The target is a helix-turn-helix domain-containing protein from Burkholderiales.

Target sequence (residues written without a prefix): MNPLEAAISAIGGVGKLAEAIGVGQSAVSNWRARGTTPDAAYCVAIERATSGAVSRRDLRPDDWHLIWPELTASTKSEVA

Starting antibody Fv (heavy chain H: and light chain L:, each numbered sequentially): VH: QVQLVQSGAEVKKPGASVKVSCKASGYTFTKYLMHWVRQAPGQGLEWMGEIDPKDGDTNYNEKFKSRVTMTRDTSTSTVYMELSSLRSEDTAVYYCARASDDDELALWGQGTTVTVSS VL: DIQMTQSPSSLSASVGDRVTITCRASQGIYNVLAWYQQKPGKAPKLLIYSASSLQTGVPSRFSGSGSGTDFTFTISSLQPEDIATYYCQQERSFPYTFGQGTKLEIK

Modelled complex:
Amino acid sequence: MNPLEAAISAIGGVGKLAEAIGVGQSAVSNWRARGTTPDAAYCVAIERATSGAVSRRDLRPDDWHLIWPELTASTKSEVA
Amino acid sequence: QVQLVQSGAEVKKPGASVKVSCKASGYTFTKYLMHWVRQAPGQGLEWMGEIDPKDGDTNYNEKFKSRVTMTRDTSTSTVYMELSSLRSEDTAVYYCARASDDDELALWGQGTTVTVSS
Amino acid sequence: DIQMTQSPSSLSASVGDRVTITCRASQGIYNVLAWYQQKPGKAPKLLIYSASSLQTGVPSRFSGSGSGTDFTFTISSLQPEDIATYYCQQERSFPYTFGQGTKLEIK
């Protein structure tokens, strides 16, 4: 249930995910091996690359609402 | 022909340094991480560290961190591993191994034997 | 550091036998585990990645399973050319670590 591992699996590998989001393979490998959270911009890129299967909220559960406060309003107003 | 070709065998005295090269060919050198793994005679495999050829970023096994330096030369598609303050227990075969898209070590060099003896 | 413990350290089996090797991680590594085969004087060769995925060109008699901390490598019908030492390796956390190896011999 680790969201980074889910994204890696969805794209087909660390290197393929790195390519899809425009970073070197070491960036994705380091997130995994160091247990670090991708920066906000890369969370958006991962969400896009996985077609929403892994969201930026999944990737940053503790602080997504501080980074993207517009999502809390959007989520509550949804489609209205 | 995707391959990794390593420099030749080395014989060193205790206290010296050794620098092993690993030349990559047949693929985009900067696309994949390069790892170094060693194996002492009759022993198992030991991960020493890795380098990203794109920007030279490294991750070292803490065991070797004070004595190991990994570098690369993108103009020759070559990575290097230098181990200093050699001791007899550093006698081993040293392998470079390239990561694949899944970070597993799918492509290995032929190995470089380093012998440290008085 | 994540310690990888293989079992057994060595075994002998007959051609045609089913061979099972286990690998235990000291903490959870999801499925971030690979199995390597090494013949004397040669570099290791990747057989299995992501715990259960077969590397291209590897015979289907080789397989892997497991997740978390407990992993199994199986040769469904041992062949003479399978004499080797087998290693598991985790790449979940630095430093990456190998099991101590399992030496497989033919009786």
């Amino acid at each position: 249930m680790n969201p980074l591992e889910a994204a890696i699996s969805a794209i087909g590998g660390v290197g393929k995910l790195a390519e899809a989001i425009g970073v070197g393979q070491s960036a994705v490998s380091n997130w995994r091996a160091r247990g670090t959270t991708p920066d906000a911009a890369y969370c958006v890129a991962i969400e896009r690359a996985t077609s929403g299967a892994v969201s930026r909220r999944d990737l940053r559960p503790d602080d997504w609402h501080l980074i993207w406060p517009e999502l809390t309003a959007s989520t509550k107003s949804e489609v209205a | 022909q995707v391959q990794l070709v390593q420099s030749g065998a080395e014989v060193k005295k205790p206290g010296a340094s050794v620098k092993v090269s690993c030349k990559a060919s047949g693929y985009t050198f900067t696309k994949y991480l390069m790892h170094w793994v060693r194996q002492a005679p009759g022993q198992g495999l030991e991960w020493m560290g890795e380098i990203d050829p794109k920007d030279g970023d490294t991750n070292y096994n803490e065991k070797f961190k004070s004595r190991v330096t990994m570098t690369r030369d993108t103009s020759t598609s070559t990575v290097y591993m230098e181990l200093s303050s050699l001791r007899s227990e550093d006698t081993a075969v040293y392998y470079c191994a390239r990561a694949s898209d899944d970070d597993e070590l799918a492509l290995w060099g032929q190995g470089t034997t380093v012998t440290v003896s008085s | 550091d994540i310690q990888m413990t293989q079992s057994p350290s060595s075994l002998s089996a007959s051609v045609g036998d089913r061979v099972t090797i286990t690998c235990r991680a000291s903490q959870g590594i999801y499925n971030v585990l690979a199995w390597y085969q090494q013949k004397p004087g040669k570099a290791p060769k990747l057989l299995i990645y992501s715990a259960s995925s077969l590397q291209t060109g590897v015979p289907s008699r080789f397989s892997g399973s497991g997740s978390g901390t407990d992993f199994t490598f199986t040769i469904s019908s041992l062949q003479p050319e399978d004499i080797a030492t087998y290693y598991c390796q985790q790449e979940r956390s630095f430093p990456y670590t190998f099991g101590q190896g399992t030496k497989l011999e033919i009786k």

All structures and binding effects described here are predicted by computation, and none is an experimental measurement.

The first trial makes the edit L:S93R in CDR-L3, and it is expected to help. The serine only grazes A33, whereas the longer arginine hydrogen-bonds to the backbone of R32, in a target helix. Neighboring L:R92 gives up its own bond to that backbone and forms a salt bridge with E5. The benefit probably comes from this division of labor, and the variant becomes the parent sequence.

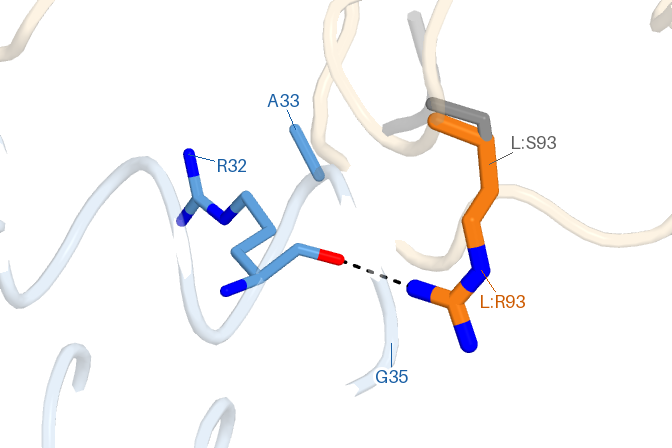
L:S93R beside R32, A33 and G35, with the old side chain in gray, the new one in orange and target residues in blue. These views use one predicted model apiece and draw its polar contacts as dashes; the text follows the consensus of the predictions, so the two can differ.

Trial 2 combines H:K54Y in CDR-H2 with H:D102P in CDR-H3, a pair expected to hurt severely. In the parent sequence, H:K54 brushes G24 and H:D102 lies loosely against G12, G13 and V14. The variant cannot be placed reliably on the target, so its contacts are unknown. Proline may distort the loop by restricting its backbone, but the tyrosine could also be responsible.

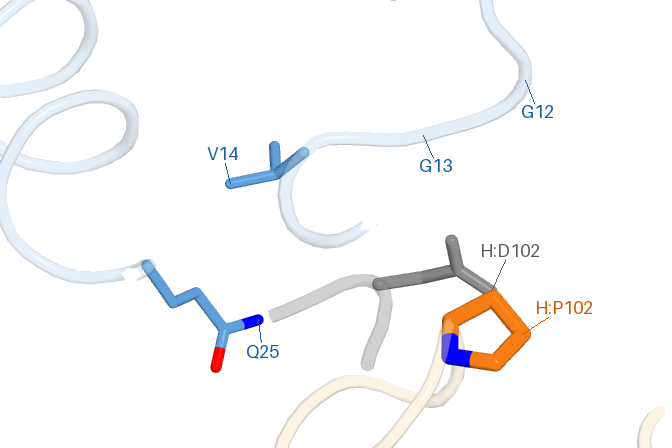
H:D102P near G12, G13, V14 and Q25, with the variant overlaid on the parent's pose.

Pairing H:D57G in CDR-H2 with the reversion L:R93S in trial 3 is expected to hurt. Glycine loses the aspartate's light contact with N30 and R34. Serine cannot keep the bond to the R32 backbone, and L:R92 leaves E5 to take it over. Undoing the first trial could explain the loss, so the cost of the glycine is unclear.

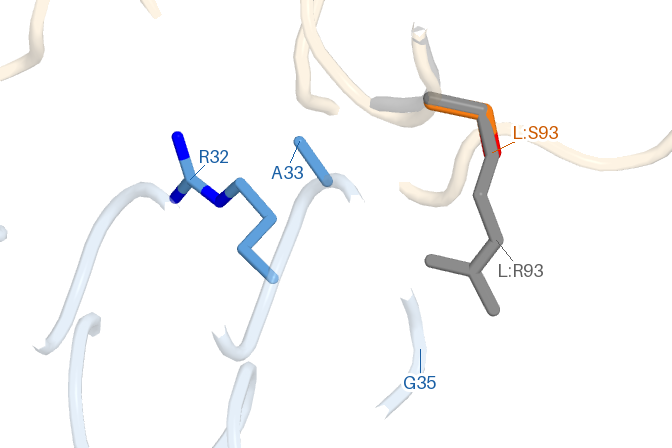
L:R93S next to R32, A33 and G35.

In trial 4, the single edit L:V32S in CDR-L1 is expected to hurt greatly. Valine rests against the target's R32, while the smaller, polar serine hardly reaches R32 or E5. Meanwhile, H:D103 trades its packing against V14 for a salt bridge with R32. Arginine has a long nonpolar stem, and covering it with valine appears to be worth more than the new charge pair.

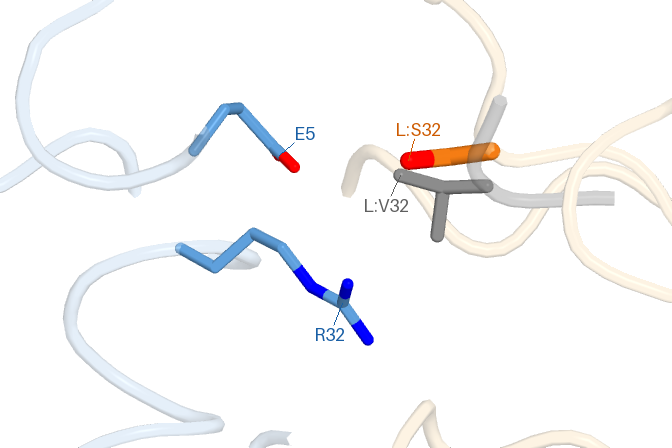
L:V32S with the target's E5 and R32.

Trial 5 tests H:D57L alone, which is expected to hurt. Both side chains make only glancing contact with N30 and R34, so the contacts do not explain the difference. A plausible reason is that aspartate's negative charge complements R34 even at a distance, which leucine cannot do.

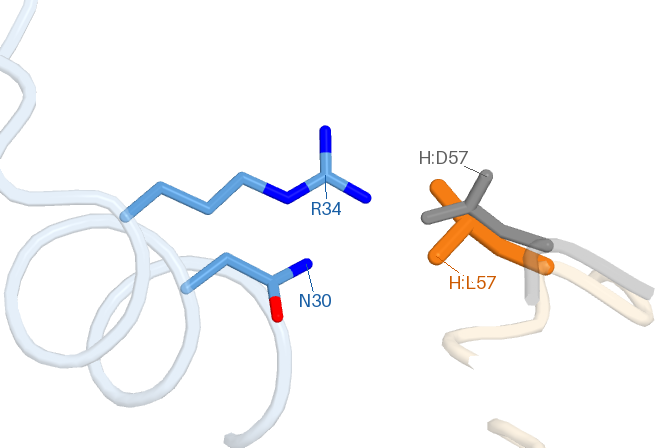
H:D57L alongside N30 and R34.

The CDR-L3 edit L:F94Y, in trial 6, is expected to hurt. Tyrosine preserves the backbone-to-backbone hydrogen bond with A33 and the packing against A33 and R34, and it adds hydrogen bonds to S29 and N30. The contacts alone would suggest a gain. Perhaps the new bonds fail to repay the cost of stripping water from the hydroxyl.

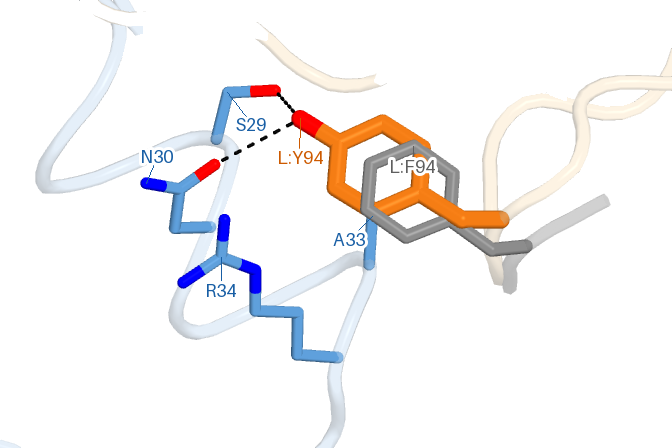
L:F94Y among S29, N30, A33 and R34.

Trial 7 introduces H:K54E and H:D102N, and together they are expected to help. Asparagine replaces a loose contact with a hydrogen bond to the V14 backbone, although H:D103 stops packing against V14. Glutamate has no lasting target contact where lysine had skimmed G24. Unlike aspartate, asparagine can donate a side-chain hydrogen bond, which may suit this exposed backbone, but neither edit is tested alone. Both enter the parent sequence.

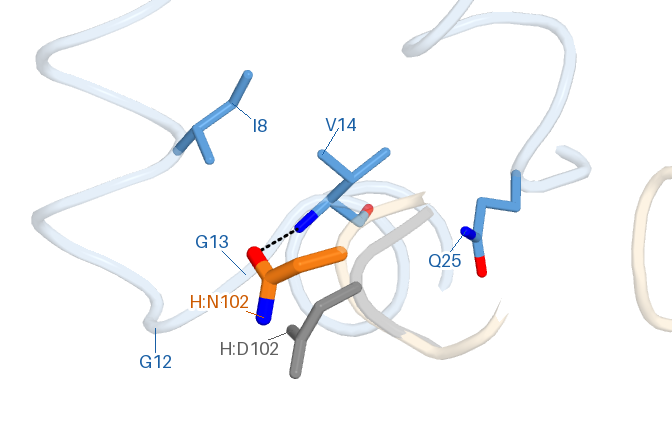
H:D102N surrounded by I8, G12, G13, V14 and Q25.

In trial 8, H:N59L in CDR-H2 and L:F94E are jointly expected to hurt. Leucine cannot reproduce the asparagine's hydrogen bonds to N30 and R34 and merely brushes A33 and R34. Glutamate keeps the backbone bond to A33 but loses the ring's packing. Elsewhere, H:D103 regains V14, and L:R92 parts from both E5 and R32. Either edit could be costly, since each removes a different kind of hold on R34.

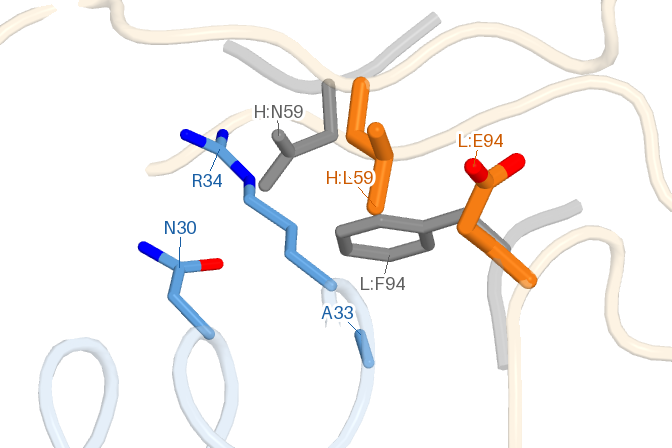
L:F94E and H:N59L around N30, A33 and R34.

Trial 9 makes H:D57T and L:R93K, a combination expected to hurt badly. In the current parent sequence, H:D57 forms a salt bridge with R34, but threonine finds no stable partner. Lysine retains the charge of L:R93 yet loses its bond to the R32 backbone, only grazing A33. The bond from H:N102 to V14 and the bridge from L:R92 to E5 also disappear. Positive charge alone seems unable to reproduce arginine's contact, although the damage cannot be divided between the edits.

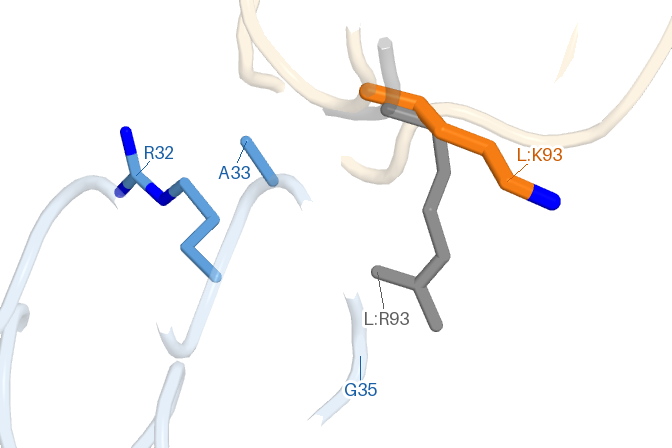
L:R93K close to R32, A33 and G35.

The edits of trial 10, H:K31G in CDR-H1 and H:D103H in CDR-H3, are expected to hurt greatly. H:K31 has no persistent target contact in the parent sequence, whereas H:D103 hydrogen-bonds to Q25 and S29. No dependable binding geometry emerges for the variant. A bulkier histidine might disrupt those bonds, or glycine might loosen its own loop.

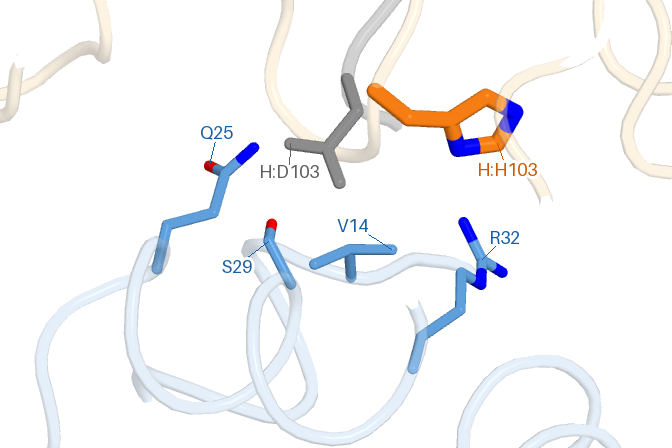
H:D103H with V14, Q25, S29 and R32, after superimposing the variant on the parent's pose.

Trial 11 enlarges side chains in CDR-H1 and CDR-L1 through H:L33Y and L:Y30W, and this is expected to hurt severely. The new tyrosine still lies against S26 and adds a hydrogen bond to N30. Tryptophan keeps the packing against N2 and E5, extends it to R32 and hydrogen-bonds to E5. R32 also gains a salt bridge with H:D103 and is no longer near L:R92. These apparent gains do not account for the result, though the larger rings may strain the fit.

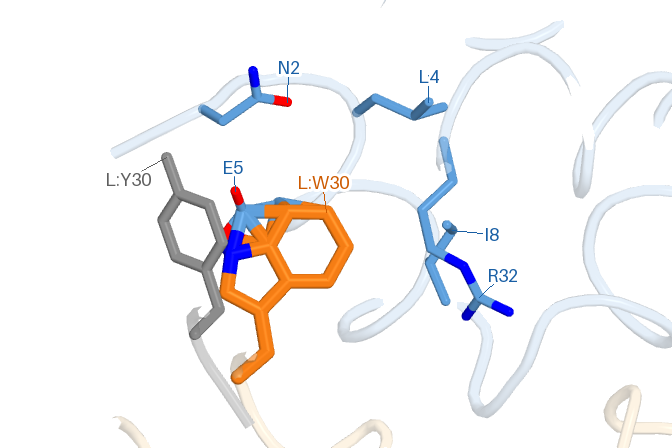
L:Y30W amid N2, L4, E5, I8 and R32.

With H:S100Y and H:D101H, trial 12 alters adjacent CDR-H3 positions and is expected to hurt badly. The original residues use their backbones to form hydrogen bonds, H:S100 with Q25 and H:D101 with the backbone of G15. The variant's placement is too uncertain to compare contacts. Large rings may prevent the loop from approaching closely enough to make these bonds.

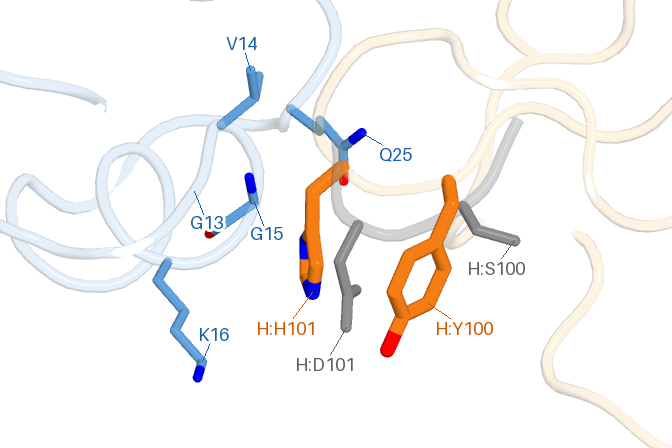
H:S100Y and H:D101H near G13, V14, G15, K16 and Q25, with the variant set onto the parent's pose.

In trial 13, H:E50D in CDR-H2 accompanies L:R92P, and the pair is expected to hurt. The shorter aspartate loses a faint contact with N30. Proline packs against R32 and removes the positive charge that sat close to it, but it also sacrifices the salt bridge with E5. That loss, a stiffened CDR-L3 or the heavy-chain edit may outweigh any relief from repulsion.

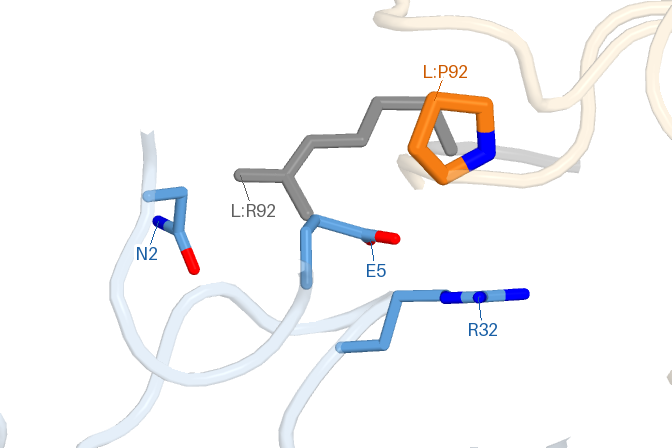
L:R92P beside N2, E5 and R32.

Trial 14 changes neighboring CDR-L3 residues with L:E91Q and L:R92Y, which are expected to help. Glutamine, like the glutamate before it, only skims R32. Tyrosine replaces the salt bridge to E5 with packing against that residue and a hydrogen bond to N2. In addition, H:D103 settles against V14 and L:R93 against G35. Tyrosine plausibly relieves the repulsion from R32 while, unlike proline, still engaging E5, but the glutamine may contribute too. Both edits join the parent sequence.

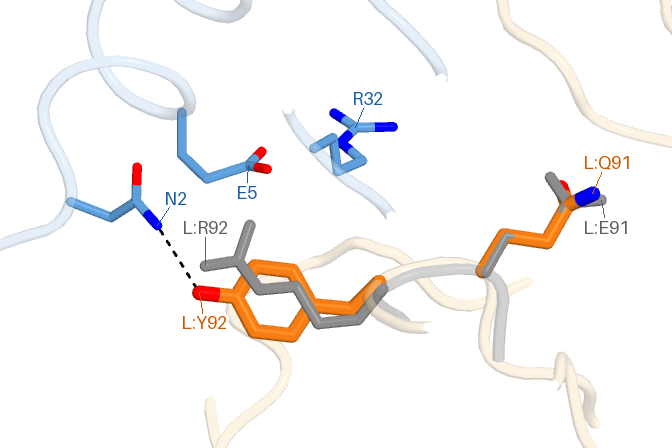
L:R92Y and L:E91Q together with N2, E5 and R32.

H:D101T, the edit in trial 15, is expected to be roughly neutral, and the parent sequence keeps its aspartate. The hydrogen bonds to G15 and Q25 survive unchanged. Because they come from the binder's backbone, another small side chain can apparently serve as well, even without a charge.

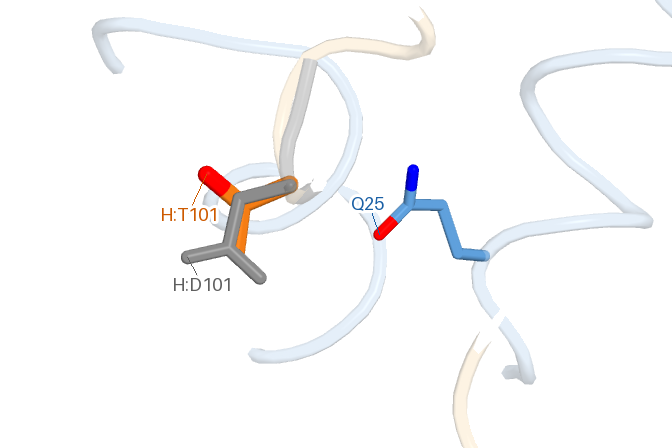
H:D101T next to Q25.

Trial 16 makes the edit L:Y30I, which is expected to hurt. Isoleucine packs against N2 and E5 just as tyrosine does, so the contacts offer no clear cause. A flat ring may cover this surface better than a branched side chain.

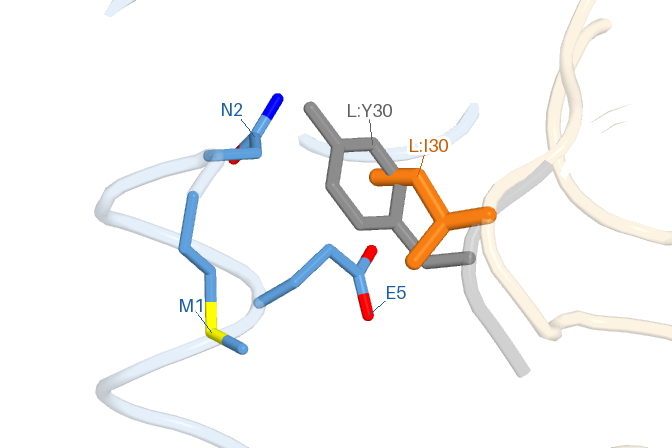
L:Y30I alongside M1, N2 and E5.

The best design overall comes from trial 14 and carries H:K54E, H:D102N, L:E91Q, L:R92Y and L:S93R. Relative to the starting antibody, these edits are expected to help greatly, and the interface is predicted with confidence.

Final sequence: VH: QVQLVQSGAEVKKPGASVKVSCKASGYTFTKYLMHWVRQAPGQGLEWMGEIDPEDGDTNYNEKFKSRVTMTRDTSTSTVYMELSSLRSEDTAVYYCARASDNDELALWGQGTTVTVSS VL: DIQMTQSPSSLSASVGDRVTITCRASQGIYNVLAWYQQKPGKAPKLLIYSASSLQTGVPSRFSGSGSGTDFTFTISSLQPEDIATYYCQQQYRFPYTFGQGTKLEIK

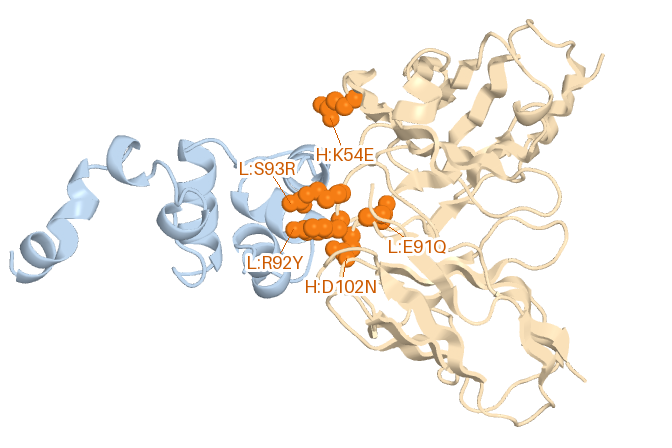
The whole final complex, with the target in pale blue, the binder in pale orange and side chains that differ from the start as orange spheres.

The predictions favor a binder that meets this target with mostly polar heavy-chain contacts and close light-chain packing. Around R32 to G35, they favor nonpolar L:V32 against R32, arginine at L:93 to reach the R32 backbone, and phenylalanine at L:94 over A33 and R34, with L:Y96 also resting on A33. At N2 and E5, they favor tyrosines at L:30 and L:92, the latter tested only together with L:Q91.

On the heavy chain, the favored design offers R34 an acidic H:D57, while the amide of H:N59 bonds to N30 and R34. H:L33 and H:D52 hold S26. Compact residues from H:100 to H:103 supply hydrogen bonds to V14, G15, Q25 and S29, and H:101 accepts either aspartate or threonine.

The predictions argue against serine at L:32, isoleucine at L:30, leucine at H:57 and an added hydroxyl at L:94. On the less direct evidence of paired edits, they also discourage rings or proline in this stretch of CDR-H3, larger side chains at H:33 and L:30, and lysine at L:93. Extra hydrogen bonds or salt bridges do not by themselves improve predicted binding, and appear useful only where the surrounding fit is preserved.